The surface this antibody Fv covers on mouse lymphocyte antigen 6I spans a helical stretch, neighbouring strands and nearby loops. All structures and binding outcomes here are a model's predictions, not measurements.

Target: ERAQGLECYQCYGVPFETSCPSFTCPYPDGFCVAQEEEFIANSQRKKVKSRSCHPFCPDEIEKKFILDPNTKMNISCCQEDLCNAAVPTGG

Starting design: VH: QVQLVQSGAEVKKPGSSVKVSCKASGGIFDNFVIHWVRQAPGQGLEWMGGIILYDGETDYNQRFKGRVTITADESTSTAYMELSSLRSEDTAVYYCARIDYQSGTGTLTTYWGQGTLVTVSS VL: DIVMTQTPLSLSVTPGQPASISCRSSQSLLFFDGKNRLHWYLQKPGQSPQLLIYFASKRASGVPDRFSGSGSGTDFTLKISRVEAEDVGVYYCMQMLRLPLTFGQGTKLEIK

This is the structural model for those sequences.
Amino acid sequence: ERAQGLECYQCYGVPFETSCPSFTCPYPDGFCVAQEEEFIANSQRKKVKSRSCHPFCPDEIEKKFILDPNTKMNISCCQEDLCNAAVPTGG
Amino acid sequence: QVQLVQSGAEVKKPGSSVKVSCKASGGIFDNFVIHWVRQAPGQGLEWMGGIILYDGETDYNQRFKGRVTITADESTSTAYMELSSLRSEDTAVYYCARIDYQSGTGTLTTYWGQGTLVTVSS
Amino acid sequence: DIVMTQTPLSLSVTPGQPASISCRSSQSLLFFDGKNRLHWYLQKPGQSPQLLIYFASKRASGVPDRFSGSGSGTDFTLKISRVEAEDVGVYYCMQMLRLPLTFGQGTKLEIK
């Protein structure tokens, strides 16, 4: 495996067009994470993204408990360098 | 407004079971998670488990080793928590709670039932 | 399980004086969106818990601005700038990052 740790993008709550810098994930066997959220603010529909690295990835049931079911949030995890550029979609 | 009303206090013998109800009113029942939290006399709060109302999925604190069963009945807007094989250490106030988050405003609201005292004694 | 440790466990305060309660988690509570999944509750005598602070620093509806929360990662603080008689009760921090949900031991606040 690599001598350096996993490389992930990192940014929190930024516009989708924002370029996010990369960093070395400090967690052995960690996950790069892509998170996207949609909401209405000031009567306008807004979409923001976050990229991060974490030591865990919650399963689908745990996600439902720790996130409000009505929250329009998408989360995906992966374990390859810079894999968290976007949240995979069905399209 | 949203209100959670629980069933009344119960006195139980060791080895028996108790089923506490939590009836929701003033809101939509089926789009939220109902959590169950207990508090022994003079002690802190302990999460027991919960149920996701729209699909019936449950998760439980492993400390209870399968003694807890959580269910819901949409037709009556009521969630239930059943604790079996009761011991004196299970004497506690049992609460149901709902946590609502609004992404757009970033607002989190909580609703708690009034609590149900379950006393386990011989 | 994420362990939540509160200090002090008991606090006796003269009315009008400040109070500070610390909560430390065994793991970072920073979530994927950059928010800390740490909430503070107050349980007044004979009542159910009520939300005071969520996401470490946001005041719940109806909570006076003398209450404030701060901290990130593993170290969090609840402050009351001027303690009033109605602030008596037990304060709990709770993490909502991973199941099982866990609470601190509680900090009992009394007026002396």

Numbering is sequential along each chain. Antibody residues are marked heavy or light, and all others are the target's. Each step edits the parent, the best design so far.

## Step 1: Light 33

Problem: Light Asp33, in CDR-L1, lies near the like-charged Glu37. What does light Asp33→Asn do?

Solution: Computed binding goes up, making this the parent. The amide hydrogen-bonds to Glu37, probably replacing repulsion with attraction.

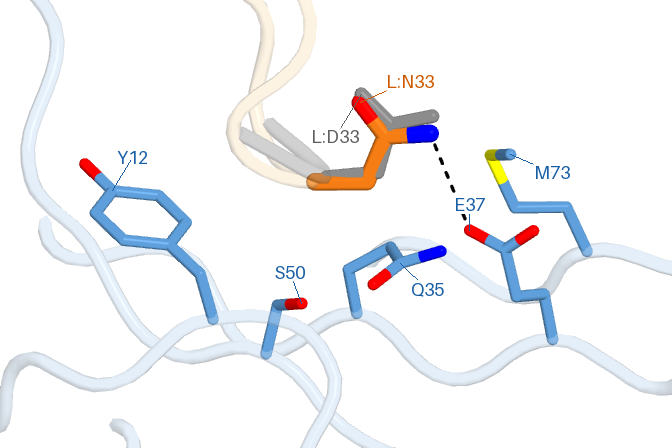
Light Asp33→Asn (old side chain gray, new orange), with target Gln35, Glu37 and Met73 in blue. Each close-up shows one of several predicted models, with close polar atoms joined by dashes; a bond that most other predictions lack is treated as absent in the text.

## Step 2: Light 30

Problem: Light Leu30 grazes Tyr12 and His54. How does light Leu30→Asn fare?

Solution: It is predicted to impair binding and is discarded. Backbone hydrogen bonds form with His54 and Ser52, but neighbouring binder rings lose Met73 and Gln35, which may cost more.

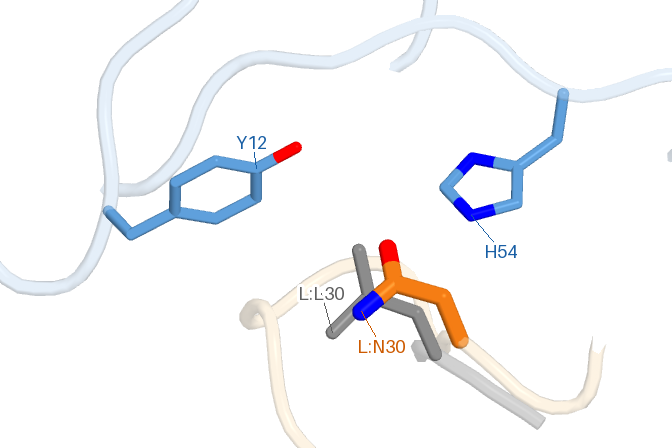
Light Leu30→Asn beside Tyr12 and His54.

## Step 3: Three loops

Problem: Heavy Gly50 brushes Phe65, heavy Ile52 meets Lys64 and Phe65, and heavy Ser103 touches Phe39. Light Leu99 contacts Glu62, Phe65 and Ile66. What follows heavy Gly50→Tyr, Ile52→Met and Ser103→Tyr with light Leu99→His?

Solution: Computed binding goes down sharply, so the parent stays. The complex cannot be modelled reliably, leaving crowding around Phe65 only a guess.

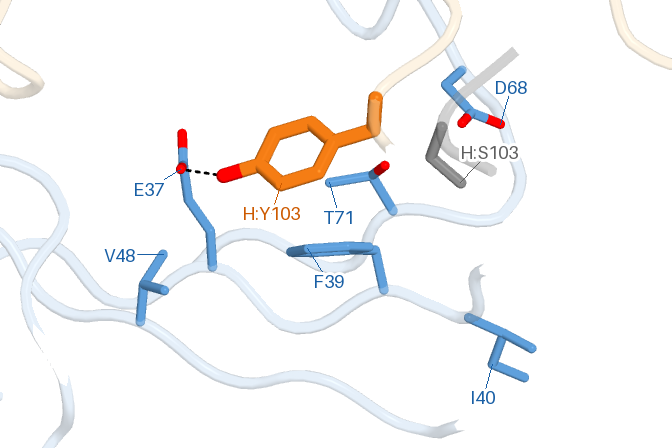
Heavy Ser103→Tyr with Glu37, Phe39 and Asp68.

## Step 4: Acids and aliphatics

Problem: Heavy Ile52 meets Lys64 and Phe65, heavy Glu57 touches Ile61, light Asn33 bonds to Glu37, and light Ala56 lacks stable contacts. What about heavy Ile52→Val and Glu57→Thr with light Asn33→Asp and Ala56→Val?

Solution: Predicted binding is about unchanged, and the parent is kept. Heavy Val52 retains both partners, heavy Thr57 hydrogen-bonds to Lys64, and light Val56 stays unengaged. Gains elsewhere may offset light Asp33's renewed repulsion with Glu37.

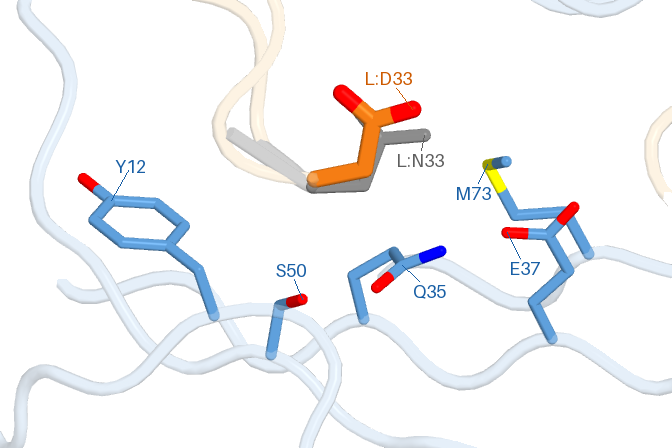
Light Asn33→Asp near Gln35 and Glu37.

## Step 5: CDR-H1 and CDR-L3

Problem: Heavy Val33 rests on Phe65, while heavy Phe29, heavy Asp30 and light Leu101 have no lasting contacts. What comes of heavy Phe29→Leu, Asp30→Asn and Val33→Ile with light Leu101→Tyr?

Solution: The set is predicted to improve binding and is carried forward. Heavy Ile33 also reaches Pro69, and light Tyr101 lies against Ile66 while hydrogen-bonding to Phe65's backbone. Either longer side chain could be responsible, as the other two remain out of contact. Light Asn33 loses its Glu37 bond.

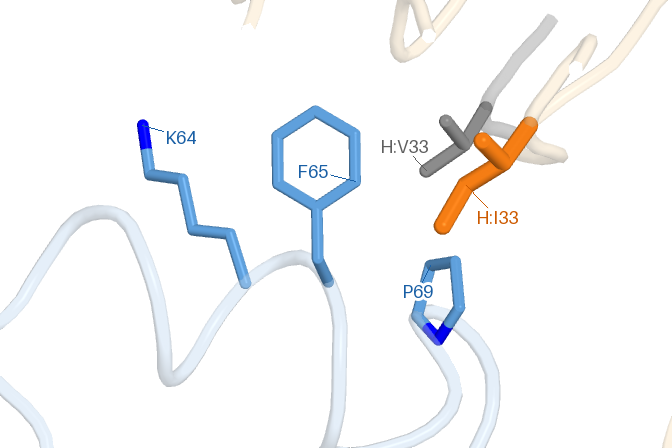
Heavy Val33→Ile with Lys64, Phe65 and Pro69.

## Step 6: Conservative swaps

Problem: Heavy Ile33 touches Phe65 and Pro69; light Phe31 touches Ile66, Leu67 and Met73; light Leu97 touches Phe56. What do heavy Ile33→Val and light Phe31→Tyr and Leu97→Val do?

Solution: Computed binding holds roughly level, and none is adopted. Heavy Val33 loses Pro69, light Val97 keeps Phe56, and light Tyr31 sits against Phe56 and Ile66. Packing seems merely redistributed, with heavy Phe32 taking over Pro69.

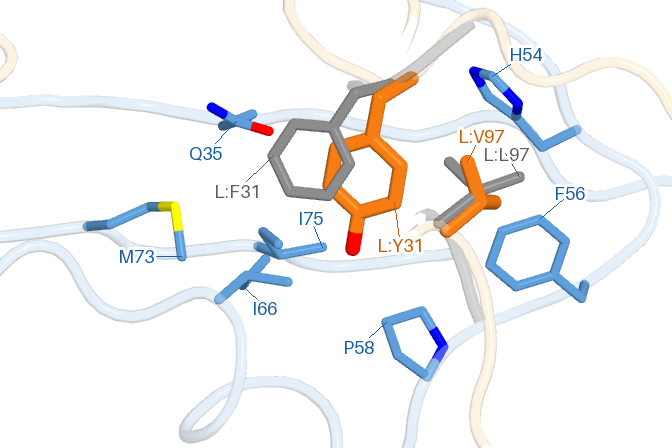
Light Phe31→Tyr and Leu97→Val with Phe56, Ile66 and Met73.

## Step 7: Light 27

Problem: Light Gln27 skims Pro55. What is the effect of light Gln27→Trp?

Solution: Predicted binding hardly moves, so the parent stands. The indole covers Tyr27 and Pro55, but light Phe32 and light Leu97 lose Phe56, perhaps cancelling the gain.

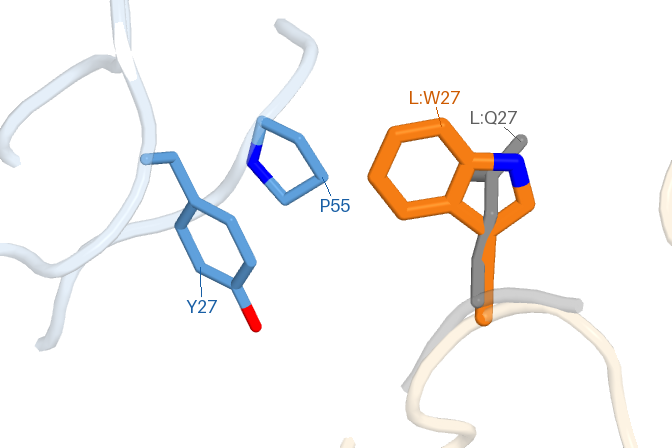
Light Gln27→Trp beside target Tyr27 and Pro55.

## Step 8: Rings and charge

Problem: Heavy Asn31 bonds to Pro69 and Asn70, and heavy Gly104 grazes Phe39 and Ile40. Light Phe32 nestles among Val33, Gln35, His54, Phe56, Pro58 and Ile75, while light Arg98 touches Phe56 and salt-bridges Glu62. What follows heavy Asn31→His and Gly104→Trp with light Phe32→Trp and Arg98→Glu?

Solution: These edits are predicted to impair binding severely and are dropped. Both tryptophans find new contacts, but light Trp32 loses Phe56 and Pro58, and heavy His31 lacks the Pro69 hydrogen bond. Glu62 loses its salt bridge and its bond to light Leu99, making the charge reversal a plausible but unisolated cause.

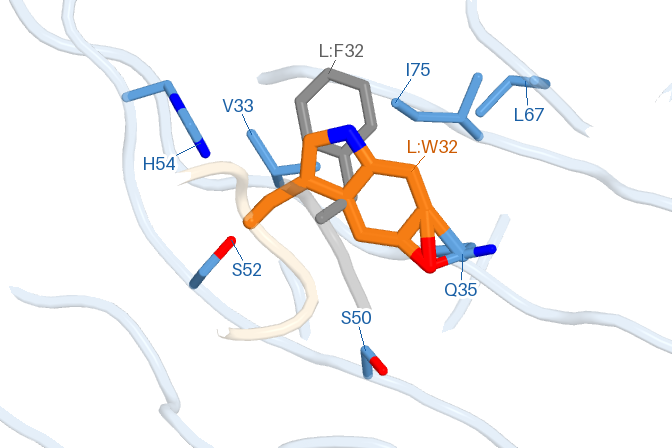
Light Phe32→Trp among Val33, His54 and Ile75.

## Step 9: Amide to hydrocarbon

Problem: Light Asn33 now sits loosely against Tyr12, Gln35, Glu37, Ser50 and Met73. How does light Asn33→Leu fare?

Solution: Computed binding goes down steeply, so asparagine stays. Leucine makes only glancing contacts, while heavy Asp55's salt bridge to Lys64 and ring contacts with Leu67 and Phe56 disappear. A nonpolar group in this polar spot may shift the whole fit.

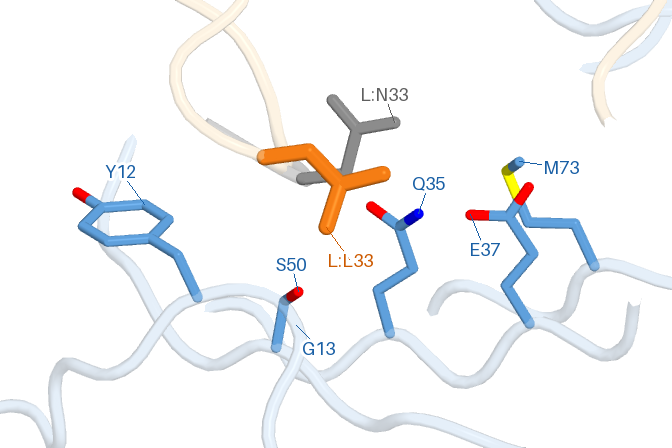
Light Asn33→Leu near Tyr12, Gln35 and Glu37.

## Step 10: Light 31

Problem: Light Phe31 presses against Ile66, Leu67 and Met73. What does light Phe31→Trp do?

Solution: It is predicted to impair binding greatly and is set aside. The indole bonds to Gln35 and meets Pro58, Ile66 and Ile75, but light Phe32 loses Gln35 and Phe56. The larger ring probably intrudes on its neighbour's space.

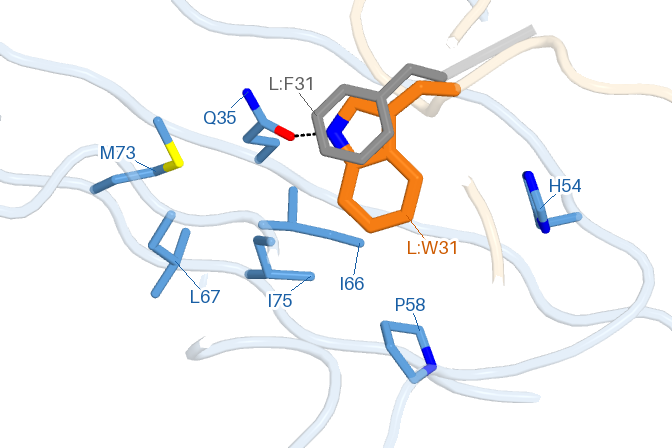
Light Phe31→Trp with Gln35, Pro58, Ile66 and Ile75.

## Step 11: CDR-H2 and CDR-H3

Problem: Heavy Tyr54→Gly, Gly106→Asn and Thr110→Val replace residues without persistent target contacts. What happens?

Solution: Computed binding goes up slightly, giving a new parent. None of the new residues engages the target, but light Asn33 regains its Glu37 bond, so the benefit is presumably indirect.

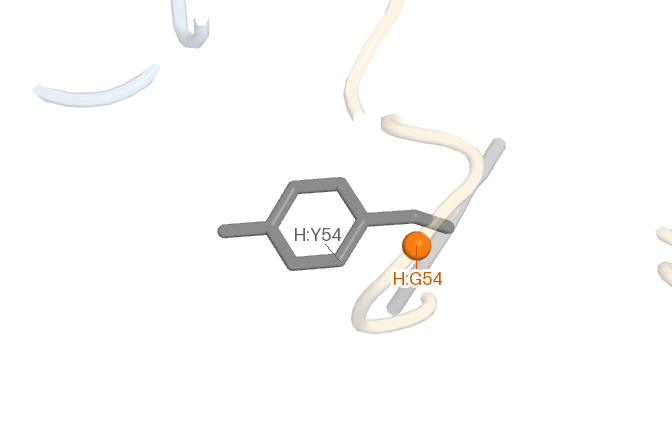
Heavy Tyr54→Gly, with no target residue near enough to draw.

## Step 12: CDR-H1 and two light loops

Problem: Heavy Asn31 contacts Pro69 and Asn70, light Phe32 fills the pocket around Val33 and Ile75, light Arg37 bonds to Ile66's backbone, and light Arg98 pairs with Glu62. What about heavy Asn31→Gln with light Phe32→Asn, Arg37→Trp and Arg98→Lys?

Solution: Predicted binding falls far below the parent's, and the set is discarded. No dependable arrangement emerges to show new contacts. Disturbing several anchors together may be the cause.

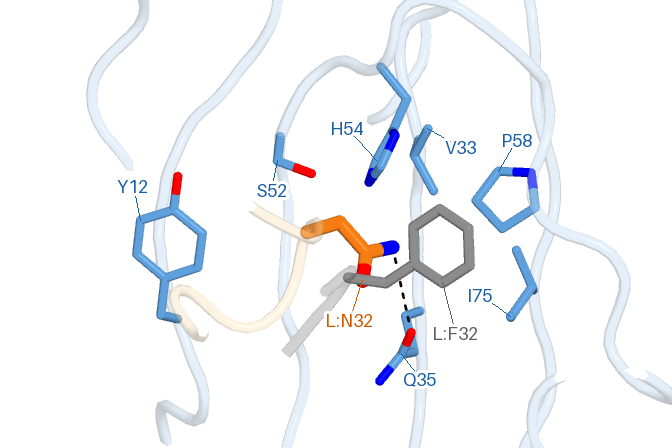
Light Phe32→Asn with Val33, His54 and Ile75.

## Step 13: CDR-L1 and two heavy loops

Problem: Light Phe32 occupies the same pocket. Heavy Phe32 grazes Pro69 and Asn70, heavy Ser103 skims Glu37 and Phe39, and light Gly34 brushes Tyr12. What follows heavy Phe32→Ser and Ser103→Ala with light Phe32→Asn and Gly34→Leu?

Solution: A large drop in computed binding leaves the parent in place. Heavy Ala103 meets Phe39 and Thr71, and light Leu34 meets Tyr12. Light Asn32 bonds to Gln35 and His54 but abandons Val33, Phe56, Pro58 and Ile75, suggesting that hydrogen bonds cannot replace the ring's hydrophobic packing.

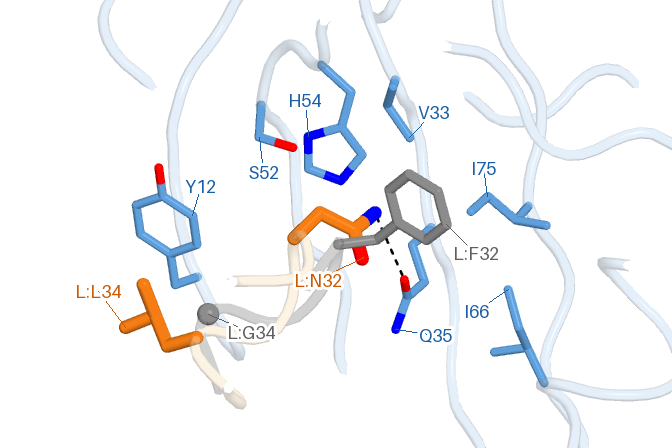
Light Phe32→Asn and Gly34→Leu with Tyr12, Gln35 and His54.

## Step 14: Earlier edits recombined

Problem: Heavy Ile33 touches Phe65 and Pro69, heavy Glu57 touches Ile61 and salt-bridges Lys64, and light Asn33 bonds to Glu37. What do heavy Ile33→Val and Glu57→Thr with light Asn33→Asp do?

Solution: Together they are predicted to impair binding strongly and are not kept. Heavy Val33 loses Pro69, heavy Thr57 trades the salt bridge for a hydrogen bond, and light Asp33 loses Glu37. Each appeared earlier in a neutral set, so their cost apparently depends on context.

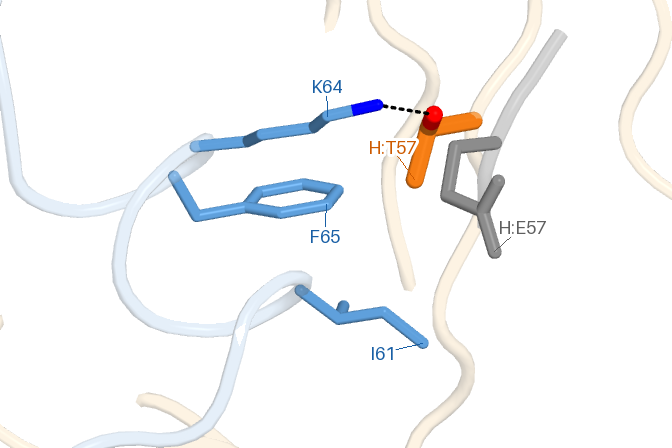
Heavy Glu57→Thr beside Ile61, Lys64 and Phe65.

## Step 15: Around the helix

Problem: Heavy Gly50 brushes Phe65, heavy Ile52 meets Lys64 and Phe65, heavy Ser103 skims Glu37 and Phe39, and light Arg98 pairs with Glu62. What comes of heavy Gly50→Ile, Ile52→Asp and Ser103→Val with light Arg98→His?

Solution: Computed binding goes far down, and the parent remains. Heavy Ile50 reaches Phe65 and heavy Val103 reaches Phe39. Heavy Asp52 salt-bridges Lys64 but leaves Phe65, and light His98 offers Glu62 only a hydrogen bond. Disturbed Phe65 packing and the lost Glu62 charge pair may both contribute.

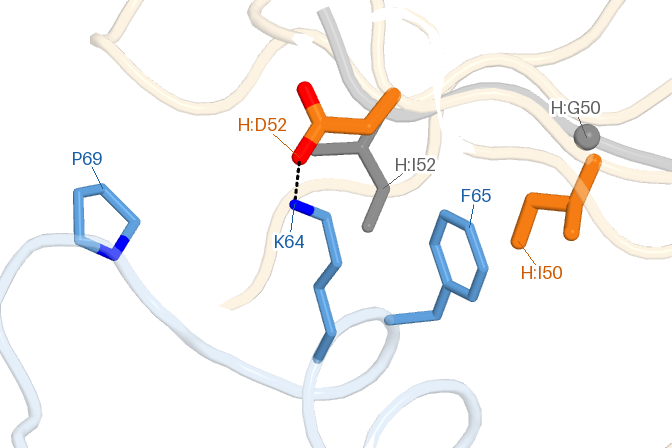
Heavy Ile52→Asp and Gly50→Ile with Lys64, Phe65 and Pro69.

## What the target wants

The best design comes from step 11 and is predicted to bind far better than the start. It carries the edits of steps 1, 5 and 11.

Final design: VH: QVQLVQSGAEVKKPGSSVKVSCKASGGILNNFIIHWVRQAPGQGLEWMGGIILGDGETDYNQRFKGRVTITADESTSTAYMELSSLRSEDTAVYYCARIDYQSGTNTLTVYWGQGTLVTVSS VL: DIVMTQTPLSLSVTPGQPASISCRSSQSLLFFNGKNRLHWYLQKPGQSPQLLIYFASKRASGVPDRFSGSGSGTDFTLKISRVEAEDVGVYYCMQMLRLPYTFGQGTKLEIK

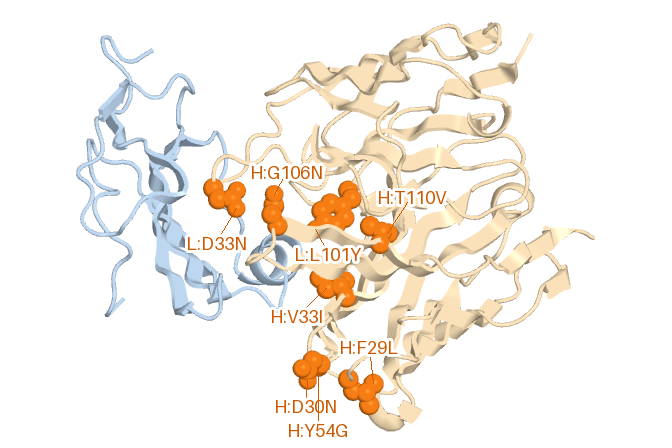
The final complex, with the target pale blue, the binder pale orange and side chains changed from the start as orange spheres.

The predictions favor a hydrophobic core, with light Phe32 in the pocket around Val33, Pro58 and Ile75, and light Phe31 against Ile66, Leu67 and Met73. Aliphatic heavy Ile33, heavy Ile52 and light Leu99 surround Phe65, while light Tyr101 bonds to its backbone.

Around that core, they favor polar partners: a neutral amide at light 33 for Glu37, arginine at light 98 for Glu62, and acids at heavy 55 and 57 for Lys64. Light Arg37 and heavy Asn31 add hydrogen bonds to Ile66 and Asn70. Among these polar positions, only light 33 is tested alone.

Single edits argue against aspartate or leucine at light 33, tryptophan at light 31 and asparagine at light 30. Grouped edits suggest, less firmly, leaving light Phe32, light Arg98 and heavy Gly50 untouched. Added contacts often fail to raise predicted binding when they displace existing packing.